# Fitting a minibinder to a META domain-containing protein

The binder covers an exposed strand, the neighbouring sheet surface and part of a helix on its target, a META domain-containing protein from Gammaproteobacteria. All structures and outcomes here are computed predictions, with nothing measured in a laboratory.

Target sequence: MKLSSKSLLAATVSAIVLAGCASHKEKPVTSEDLQSHRWELVKIDDKAVKTDAQSPTPFLQIGDKMTASGNAGCNNFFGQGLVEDSKFRIEKLALTMKLCLGDVMDSETIVQQSLSEWNKLSLNKNTLTLKNSAHTLTYKMAK

Starting binder, 63 residues: MNYRRRFRVYFYDRDNDEYLLYSVIPITEDGNVTDEDAIQDGIETLRDRGIPNVDFVGIREEQ

Computed backbone of the complex, before any changes:
């Protein structure tokens, strides 16, 4: 008959078993995963970020209450980080306005624009990826 | 996508003697955010972040 309802109580126990076995291959990335870390930019799309001894490595740091700060290439930025459904953006981003030479300014423009938009987050071990409609930023966790 | 308006507001920070670019993408029901709204948002936000003494320099809107 349809006493699958009683099996549903057993399936509730089985769902508990399934929950115990149901580790997702794709874990959502949460604000806690981002906080208290310094994330160093290593790639924009498929191109490694060029660094030089006189320029800091671009980075993103997430602090308490998801406050966001870092360096976009030449200039420092700060704003409010938001995480929703494994997507990240920095709301109300402020950036200092130093002039720097060459490719750093081009990379900085991509970084600050990307960070101000929603990015799908992926986290694999120590590699954090932010992907939006235009670009993919790849960060590595620093110590 | 293209319907979101990004405001770029330029400020001078008197305390640190430097310029800041403030970027906001407002989310409103009808998208009716004025330049003055964005400027005031920047002033208030920077004040709340411990940068209370800024002067408005200029504003641009981008796609």
């Amino acid at each position: 008959m349809k006493l699958s309802s009683k099996s549903l109580l057993a399936a509730t126990v089985s769902a508990i078993v399934l929950a115990g076995c149901a580790s997702h291959k794709e874990k959502p990335v949460t604000s806690e995963d981002l906080q208290s870390h310094r994330w160093e930019l290593v790639k924009i799309d498929d191109k490694a970020v060029k660094t030089d001894a006189q320029s800091p490595t671009p980075f993103l740091q997430i602090g308490d209450k998801m406050t966001a700060s870092g360096n976009a290439g030449c200039n420092n930025f700060f704003g409010q980080g938001l995480v929703e459904d494994s997507k990240f953006r920095i709301e109300k981003l402020a950036l200092t306005m130093k002039l720097c030479l060459g490719d750093v300014m081009d990379s900085e423009t991509i970084v600050q624009q990307s960070l101000s938009e929603w990015n799908k987050l992926s986290l694999n071990k120590n590699t954090l990826t932010l992907k939006n409609s235009a670009h993919t930023l790849t960060y590595k966790m620093a110590k | 996508m293209n319907y979101r308006r990004r405001f770029r507001v330029y400020f001078y920070d008197r305390d640190n003697d430097e310029y800041l670019l403030y970027s906001v993408i407002p989310i409103t029901e009808d998208g009716n955010v004025t330049d003055e709204d964005a400027i005031q948002d920047g002033i208030e936000t920077l004040r709340d972040r411990g940068i209370p003494n800024v002067d408005f320099v200029g504003i641009r809107e981008e796609q």

The binder's second strand pairs with the target through backbone hydrogen bonds, while its helix lies over the target's sheet. This is the first working design, and each new design edits the best so far. Residues belong to the binder unless assigned to the target.

## Arg8 to Leu, Leu21 to Tyr, Asp41 to Asn

Problem: Arg8 hydrogen-bonds to target Gln112, Leu21 pairs with target Leu95, and Asp41 forms a salt bridge with target Lys92. What follows from replacing them?

Solution: Predicted affinity decreases sharply, and no reliable binding arrangement emerges. Removing two polar links while enlarging a strand residue may be responsible.

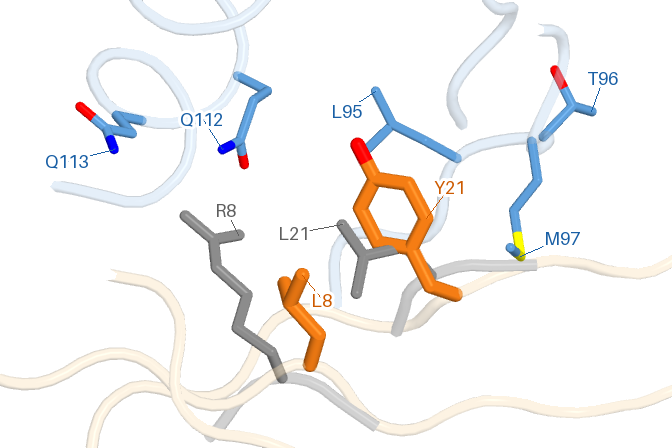
Leu21 to Tyr and Arg8 to Leu, old side chains gray and new orange, with target Leu95, Met97 and Gln112 in blue. The close-ups each come from a single predicted structure, whose polar contacts are dashed; the text follows the consensus of the predictions, so the two can differ.

## Ile25 to Arg, Asp41 to Pro, Leu46 to Arg

Problem: Ile25 grazes target Ser116, Asp41 attracts target Lys92, and Leu46 rests on target Phe78. How do two arginines and a proline fare?

Solution: They are predicted to impair binding severely, leaving the binder's placement uncertain. Proline may disrupt the helix.

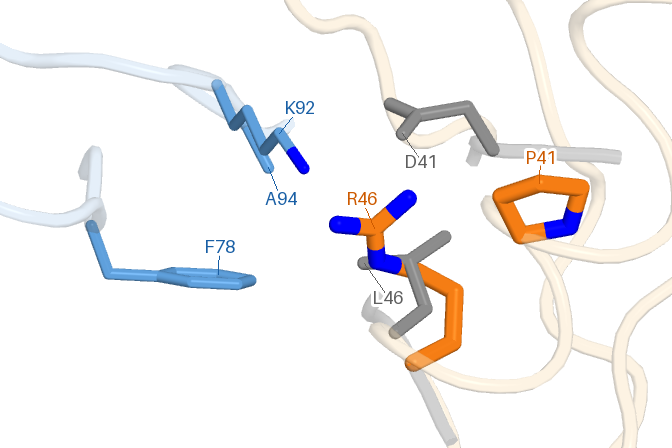
Asp41 to Pro and Leu46 to Arg, overlaid on the earlier pose near target Phe78 and Lys92.

## Glu18 to Tyr, Leu21 to His, Arg49 to Phe

Problem: Glu18 brushes target Thr96, and Leu21 touches target Met97. Arg49 covers target Phe78 and hydrogen-bonds to the backbone of target Glu91 and Lys92. Do rings suit these positions?

Solution: Predicted affinity falls steeply. His21 keeps the strand pairing, but Tyr18 has no stable contact. Phe49 still meets target Phe78 without arginine's hydrogen bonds, and Arg6 and Arg8 also lose polar links, which probably contributes.

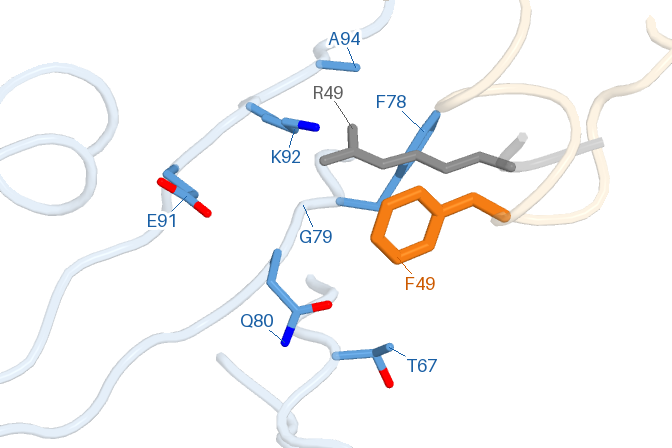
Arg49 to Phe beside target Thr67, Phe78 and Gly79.

## Arg8 to Asn, Leu20 to Phe, Arg49 to Leu

Problem: Arg8 reaches target Gln112, Leu20 touches target Thr96, and Arg49 spans target Phe78, Gly79 and Lys92. What do these edits do?

Solution: Predicted affinity decreases. Phe20 adds contact with target Leu95, but Asn8 disengages and Leu49 retains only target Phe78, which Leu46 and Ile51 leave. The losses seem to outweigh the gains.

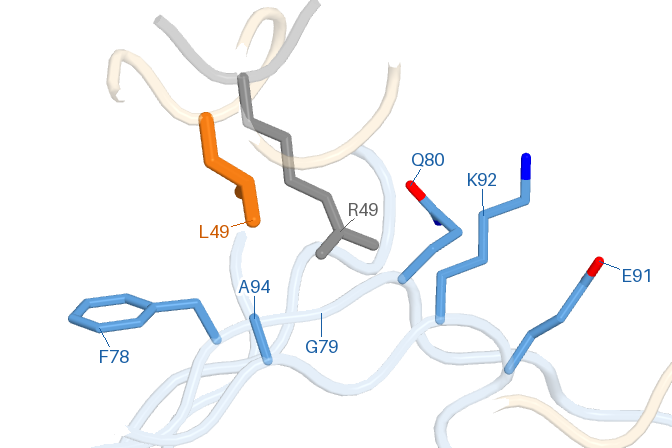
Arg49 to Leu near target Phe78, Gly79 and Lys92.

## Leu20 to Trp, Ser23 to Ile

Problem: Leu20 lies against target Thr96, and Ser23 pairs its backbone with target Leu93. Is there room for more hydrophobic bulk?

Solution: Predicted affinity increases, and this becomes the working design. Trp20 spreads across target Phe78, Ala94, Leu95 and Thr96, while Ile23 adds packing against target Leu93. Burying more nonpolar surface probably helps, though neither edit is tested alone.

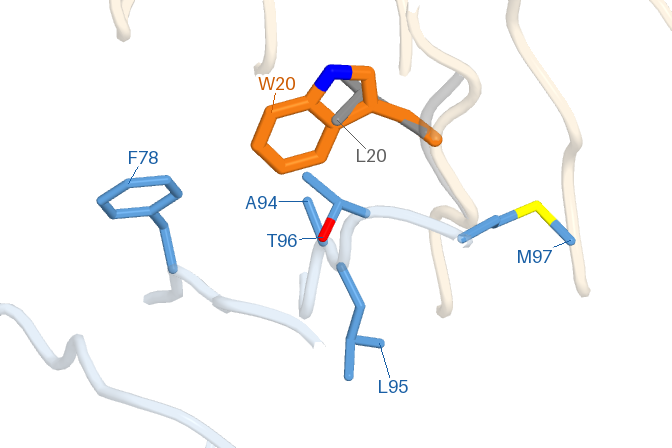
Leu20 to Trp with target Phe78, Ala94, Leu95 and Thr96.

## Arg4 to Gly, Ile23 to Ala, Arg49 to Ser

Problem: Arg4 skims target Trp118, Ile23 meets target Leu93, and Arg49 now hydrogen-bonds to the backbone of target Gly79. How do smaller residues fare?

Solution: There is a large decrease in predicted affinity. Ala23 keeps only its backbone pairing, and Ser49 loses target Gly79, suggesting that both lack the necessary reach.

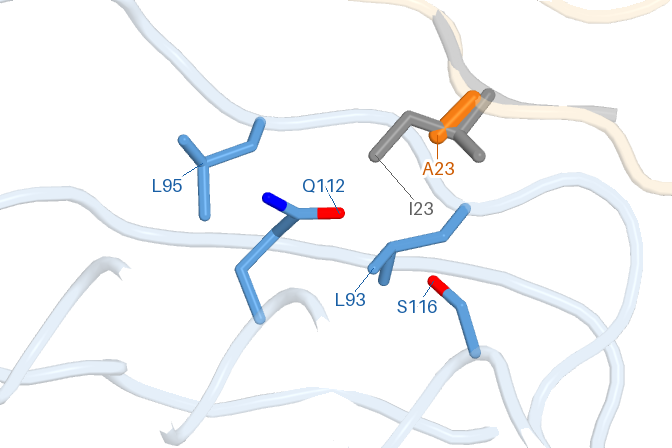
Ile23 to Ala near target Leu93 and Gln112.

## Leu46 to Val, Arg49 to Val

Problem: Leu46 lightly contacts target Ala94, and Arg49 covers target Phe78 and Gly79. Does valine suit these helix positions?

Solution: The pair is predicted to impair binding greatly, with no dependable pose. Valine's short reach and low helix preference are plausible causes.

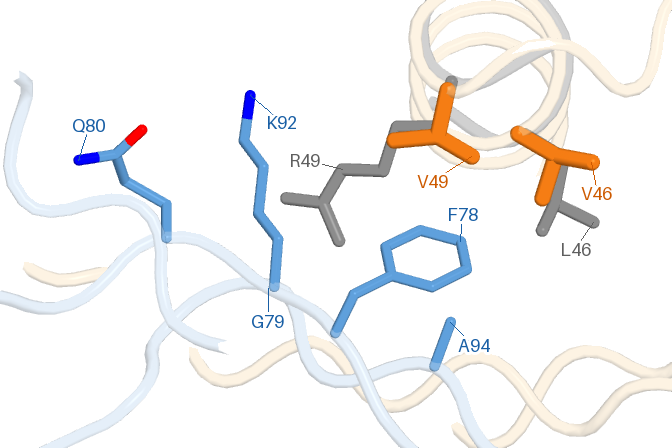
Arg49 to Val and Leu46 to Val near target Phe78, Gly79 and Ala94.

## Arg8 to Val, Leu21 to Ile, Leu46 to Ser

Problem: Arg8 bonds to target Gln112, Leu21 contacts target Leu95 and Met97, and Leu46 grazes target Ala94. What happens when all three change?

Solution: Predicted affinity drops sharply. Ile21 preserves leucine's contacts, but Val8 and Ser46 disengage. That may explain the drop, although Arg6 takes over bonding to target Gln112.

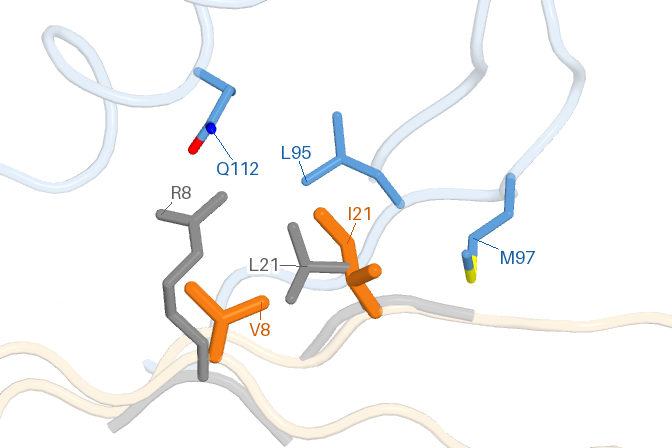
Leu21 to Ile and Arg8 to Val with target Leu95, Met97 and Gln112.

## Ile23 to Val, Arg49 to Thr

Problem: Ile23 leans on target Leu93, and Arg49 bonds to target Gly79. Can shorter, branched residues serve?

Solution: Predicted affinity decreases greatly. Val23 stays paired but loses its packing, and Thr49 touches only target Phe78. Either shortening could be responsible.

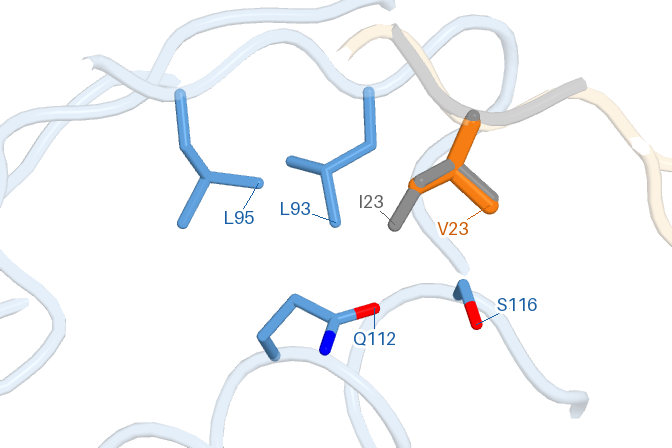
Ile23 to Val beside target Leu93 and Leu95.

## Ile23 to Glu, Ile27 to Lys, Arg49 to Asp

Problem: Ile23 touches target Leu93, Ile27 brushes target Glu91, and Arg49 holds target Gly79. What do new charges bring?

Solution: They are predicted to impair binding strongly. Glu23 hydrogen-bonds to target Gln112 and Ser116, and Lys27 grazes target Arg89. This apparently cannot offset the lost packing at 23 and hydrogen bond at 49.

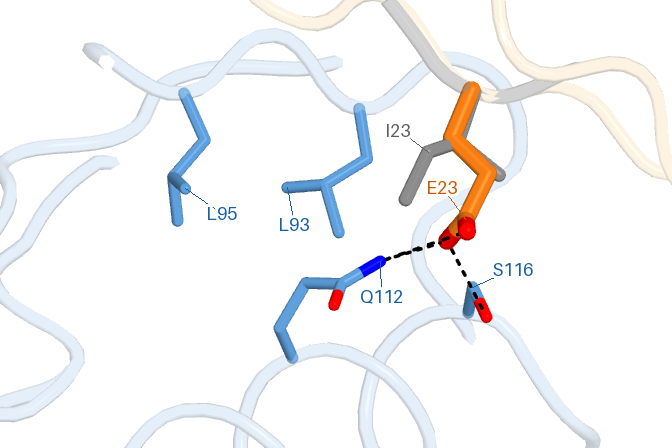
Ile23 to Glu with target Leu93, Gln112 and Ser116.

## Arg6 to Tyr, Ile23 to Thr

Problem: Loop residue Arg6 bonds to target Ser116 and forms a salt bridge with target Glu117, while Ile23 meets target Leu93. Do hydroxyl-bearing replacements fit?

Solution: Predicted affinity decreases. Tyr6 only skims target Gln112, and Thr23 keeps just the backbone pairing. Lost polar bonds and lost packing may both matter.

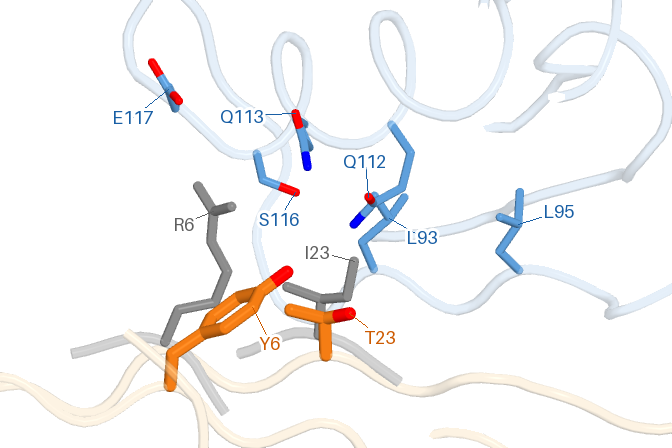
Ile23 to Thr and Arg6 to Tyr near target Leu93, Ser116 and Glu117.

## Arg6 to Tyr, Tyr10 to Ile, Ile23 to Tyr

Problem: Arg6 engages target Ser116 and Glu117, Tyr10 touches target Met97, and Ile23 contacts target Leu93. What does redistributing the rings do?

Solution: It is predicted to impair binding. Ile10 retains target Met97 and Tyr23 bonds to target Gln112, but Tyr6 finds no lasting partner. Losing Arg6 is again a possible cause.

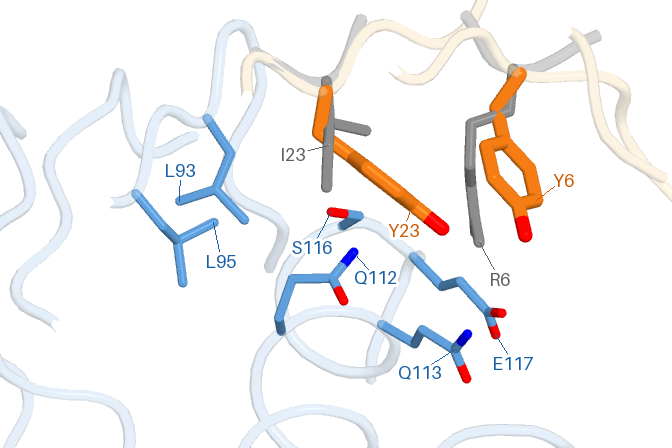
Ile23 to Tyr and Arg6 to Tyr near target Gln112, Ser116 and Glu117.

## Tyr19 to Phe, Tyr22 to Ile, Leu46 to Lys

Problem: Tyr19 pairs with target Met97, Tyr22 rests on target Lys92, and Leu46 skims target Ala94. How does this combination fare?

Solution: Predicted affinity falls markedly. Phe19 preserves tyrosine's contacts, Ile22 shifts to target Ala94, and Lys46 grazes target Phe78. Losing the ring at 22, or adding charge beside a nonpolar patch, may be costly.

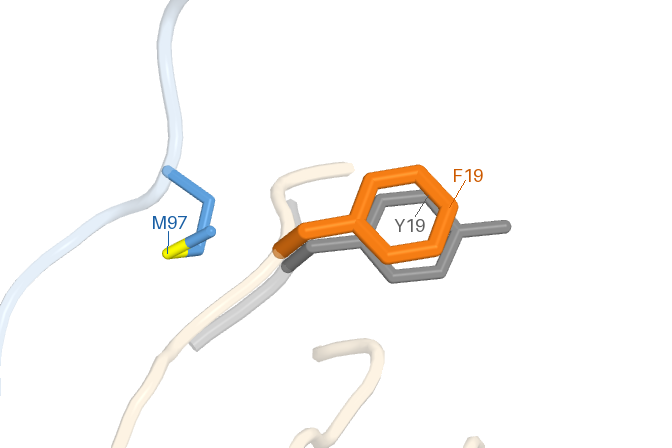
Tyr19 to Phe beside target Met97.

## Arg8 to Ala, Tyr10 to Phe, Leu21 to Pro

Problem: Arg8 bonds to target Gln112, Tyr10 meets target Met97, and Leu21 pairs with target Leu95. What comes of these strand edits?

Solution: Predicted affinity decreases steeply, and the binder cannot be placed reliably. Proline lacks a backbone amide hydrogen, so it probably disrupts strand pairing.

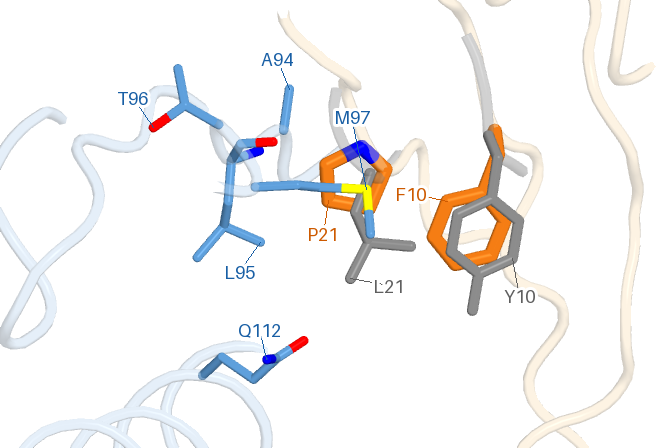
Leu21 to Pro and Tyr10 to Phe, overlaid on the earlier pose near target Leu95 and Met97.

## Arg4 to Glu, Tyr22 to Phe, Ile25 to Glu

Problem: Arg4 brushes target Trp118, Tyr22 contacts target Lys92, and Ile25 skims target Arg89 and Ser116. What do two acids and one less hydroxyl do?

Solution: They are predicted to improve binding, and all three enter the working design. Glu4 forms a salt bridge with target Arg89, Glu25 lies near it, and Phe22 keeps the ring contact. Better charge matching may contribute.

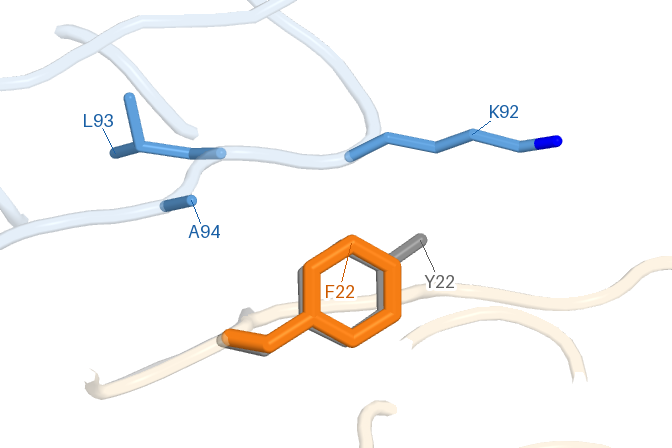
Tyr22 to Phe beside target Lys92 and Ala94.

## Met1 to Ser, Glu44 to Arg

Problem: Neither terminal Met1 nor helical Glu44 consistently touches the target. Does changing them matter?

Solution: Predicted affinity is essentially unchanged, so the working design stays. Both replacements remain out of contact, which probably explains it.

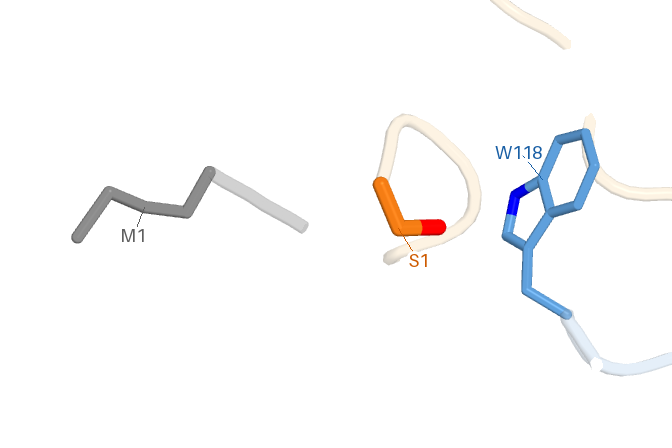
Met1 to Ser with target Trp118, the old binder overlaid on the new pose.

## Glu4 to Gln, Ile51 to His

Problem: Glu4 pairs its charge with target Arg89, and loop residue Ile51 touches target Phe78. What do glutamine and histidine change?

Solution: Predicted affinity holds about level, and neither edit is kept. His51 still meets target Phe78, while Gln4 loses the salt bridge, suggesting that this bridge is dispensable.

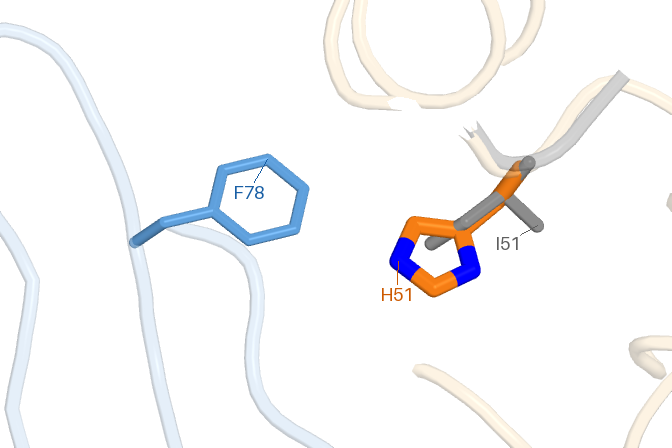
Ile51 to His beside target Phe78.

## Met1 to Ser, Glu4 to Arg, Phe56 to Leu

Problem: Glu4 engages target Arg89, while Met1 and third-strand Phe56 have no stable target contact. How does this set, with its charge reversal, fare?

Solution: Predicted affinity increases, and the working design takes all three edits. Arg4 forms a salt bridge with target Glu91 despite nearby target Arg89, and Phe22 gains contact with target Ala94. The contacts do not reveal which edit is responsible.

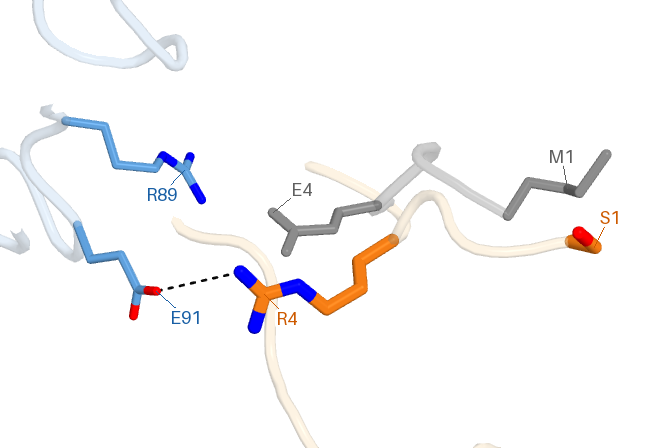
Glu4 to Arg and Met1 to Ser with target Arg89 and Glu91.

## Glu18 to Thr, Ile23 to Trp, Arg49 to Trp

Problem: Glu18 touches target Thr96, Ile23 now leans on target Gln112, and Arg49 engages target Phe78 and Gly79. How do threonine and two large rings fit?

Solution: They are predicted to impair binding severely. Trp23 gains contacts along the target helix, but Thr18 disengages and Trp49 lacks the bond to target Gly79, a loss that may again matter.

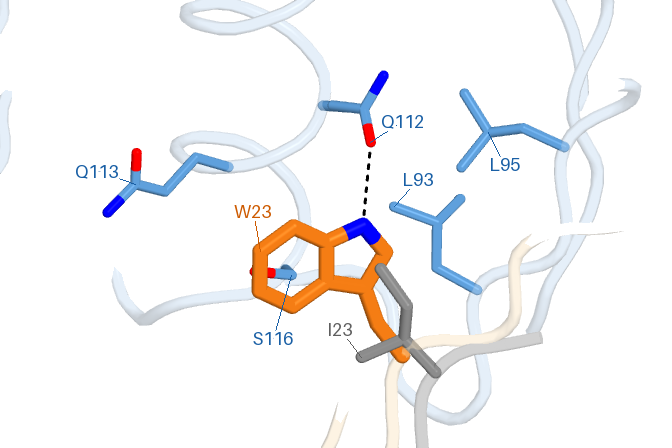
Ile23 to Trp with target Leu93, Gln112, Gln113 and Ser116.

## What the target wants

The best design carries Met1 to Ser, Leu20 to Trp, Tyr22 to Phe, Ser23 to Ile, Ile25 to Glu and Phe56 to Leu, with Arg4 restored. Its predicted affinity is far above the starting binder's, and its interface is confidently modelled.

Final sequence: SNYRRRFRVYFYDRDNDEYWLFIVEPITEDGNVTDEDAIQDGIETLRDRGIPNVDLVGIREEQ

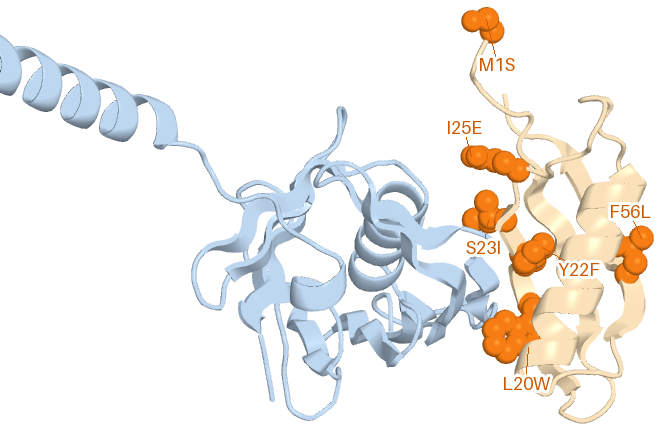
The final complex, target pale blue and binder pale orange, with side chains that differ from the start as orange spheres.

The predictions favor an intact strand in which positions 19, 21 and 23 pair with target Met97, Leu95 and Leu93. Along it, they favor a broad ring at 20, an aromatic residue at 22 and isoleucine at 23. Around target Phe78, they favor nonpolar Leu46 and the long Arg49, which combines packing with a hydrogen bond to the target backbone. At the rim, Arg6 bonds to target Ser116 and Glu25 forms a salt bridge with target Arg89, while position 4 tolerates either charge.

The predictions argue against proline in the pairing strand or helix, and against replacing Arg6, Arg8, Leu21, Ile23, Leu46 or Arg49. Every design that does so has lower predicted affinity, although these edits always come in combinations, so their individual costs remain uncertain.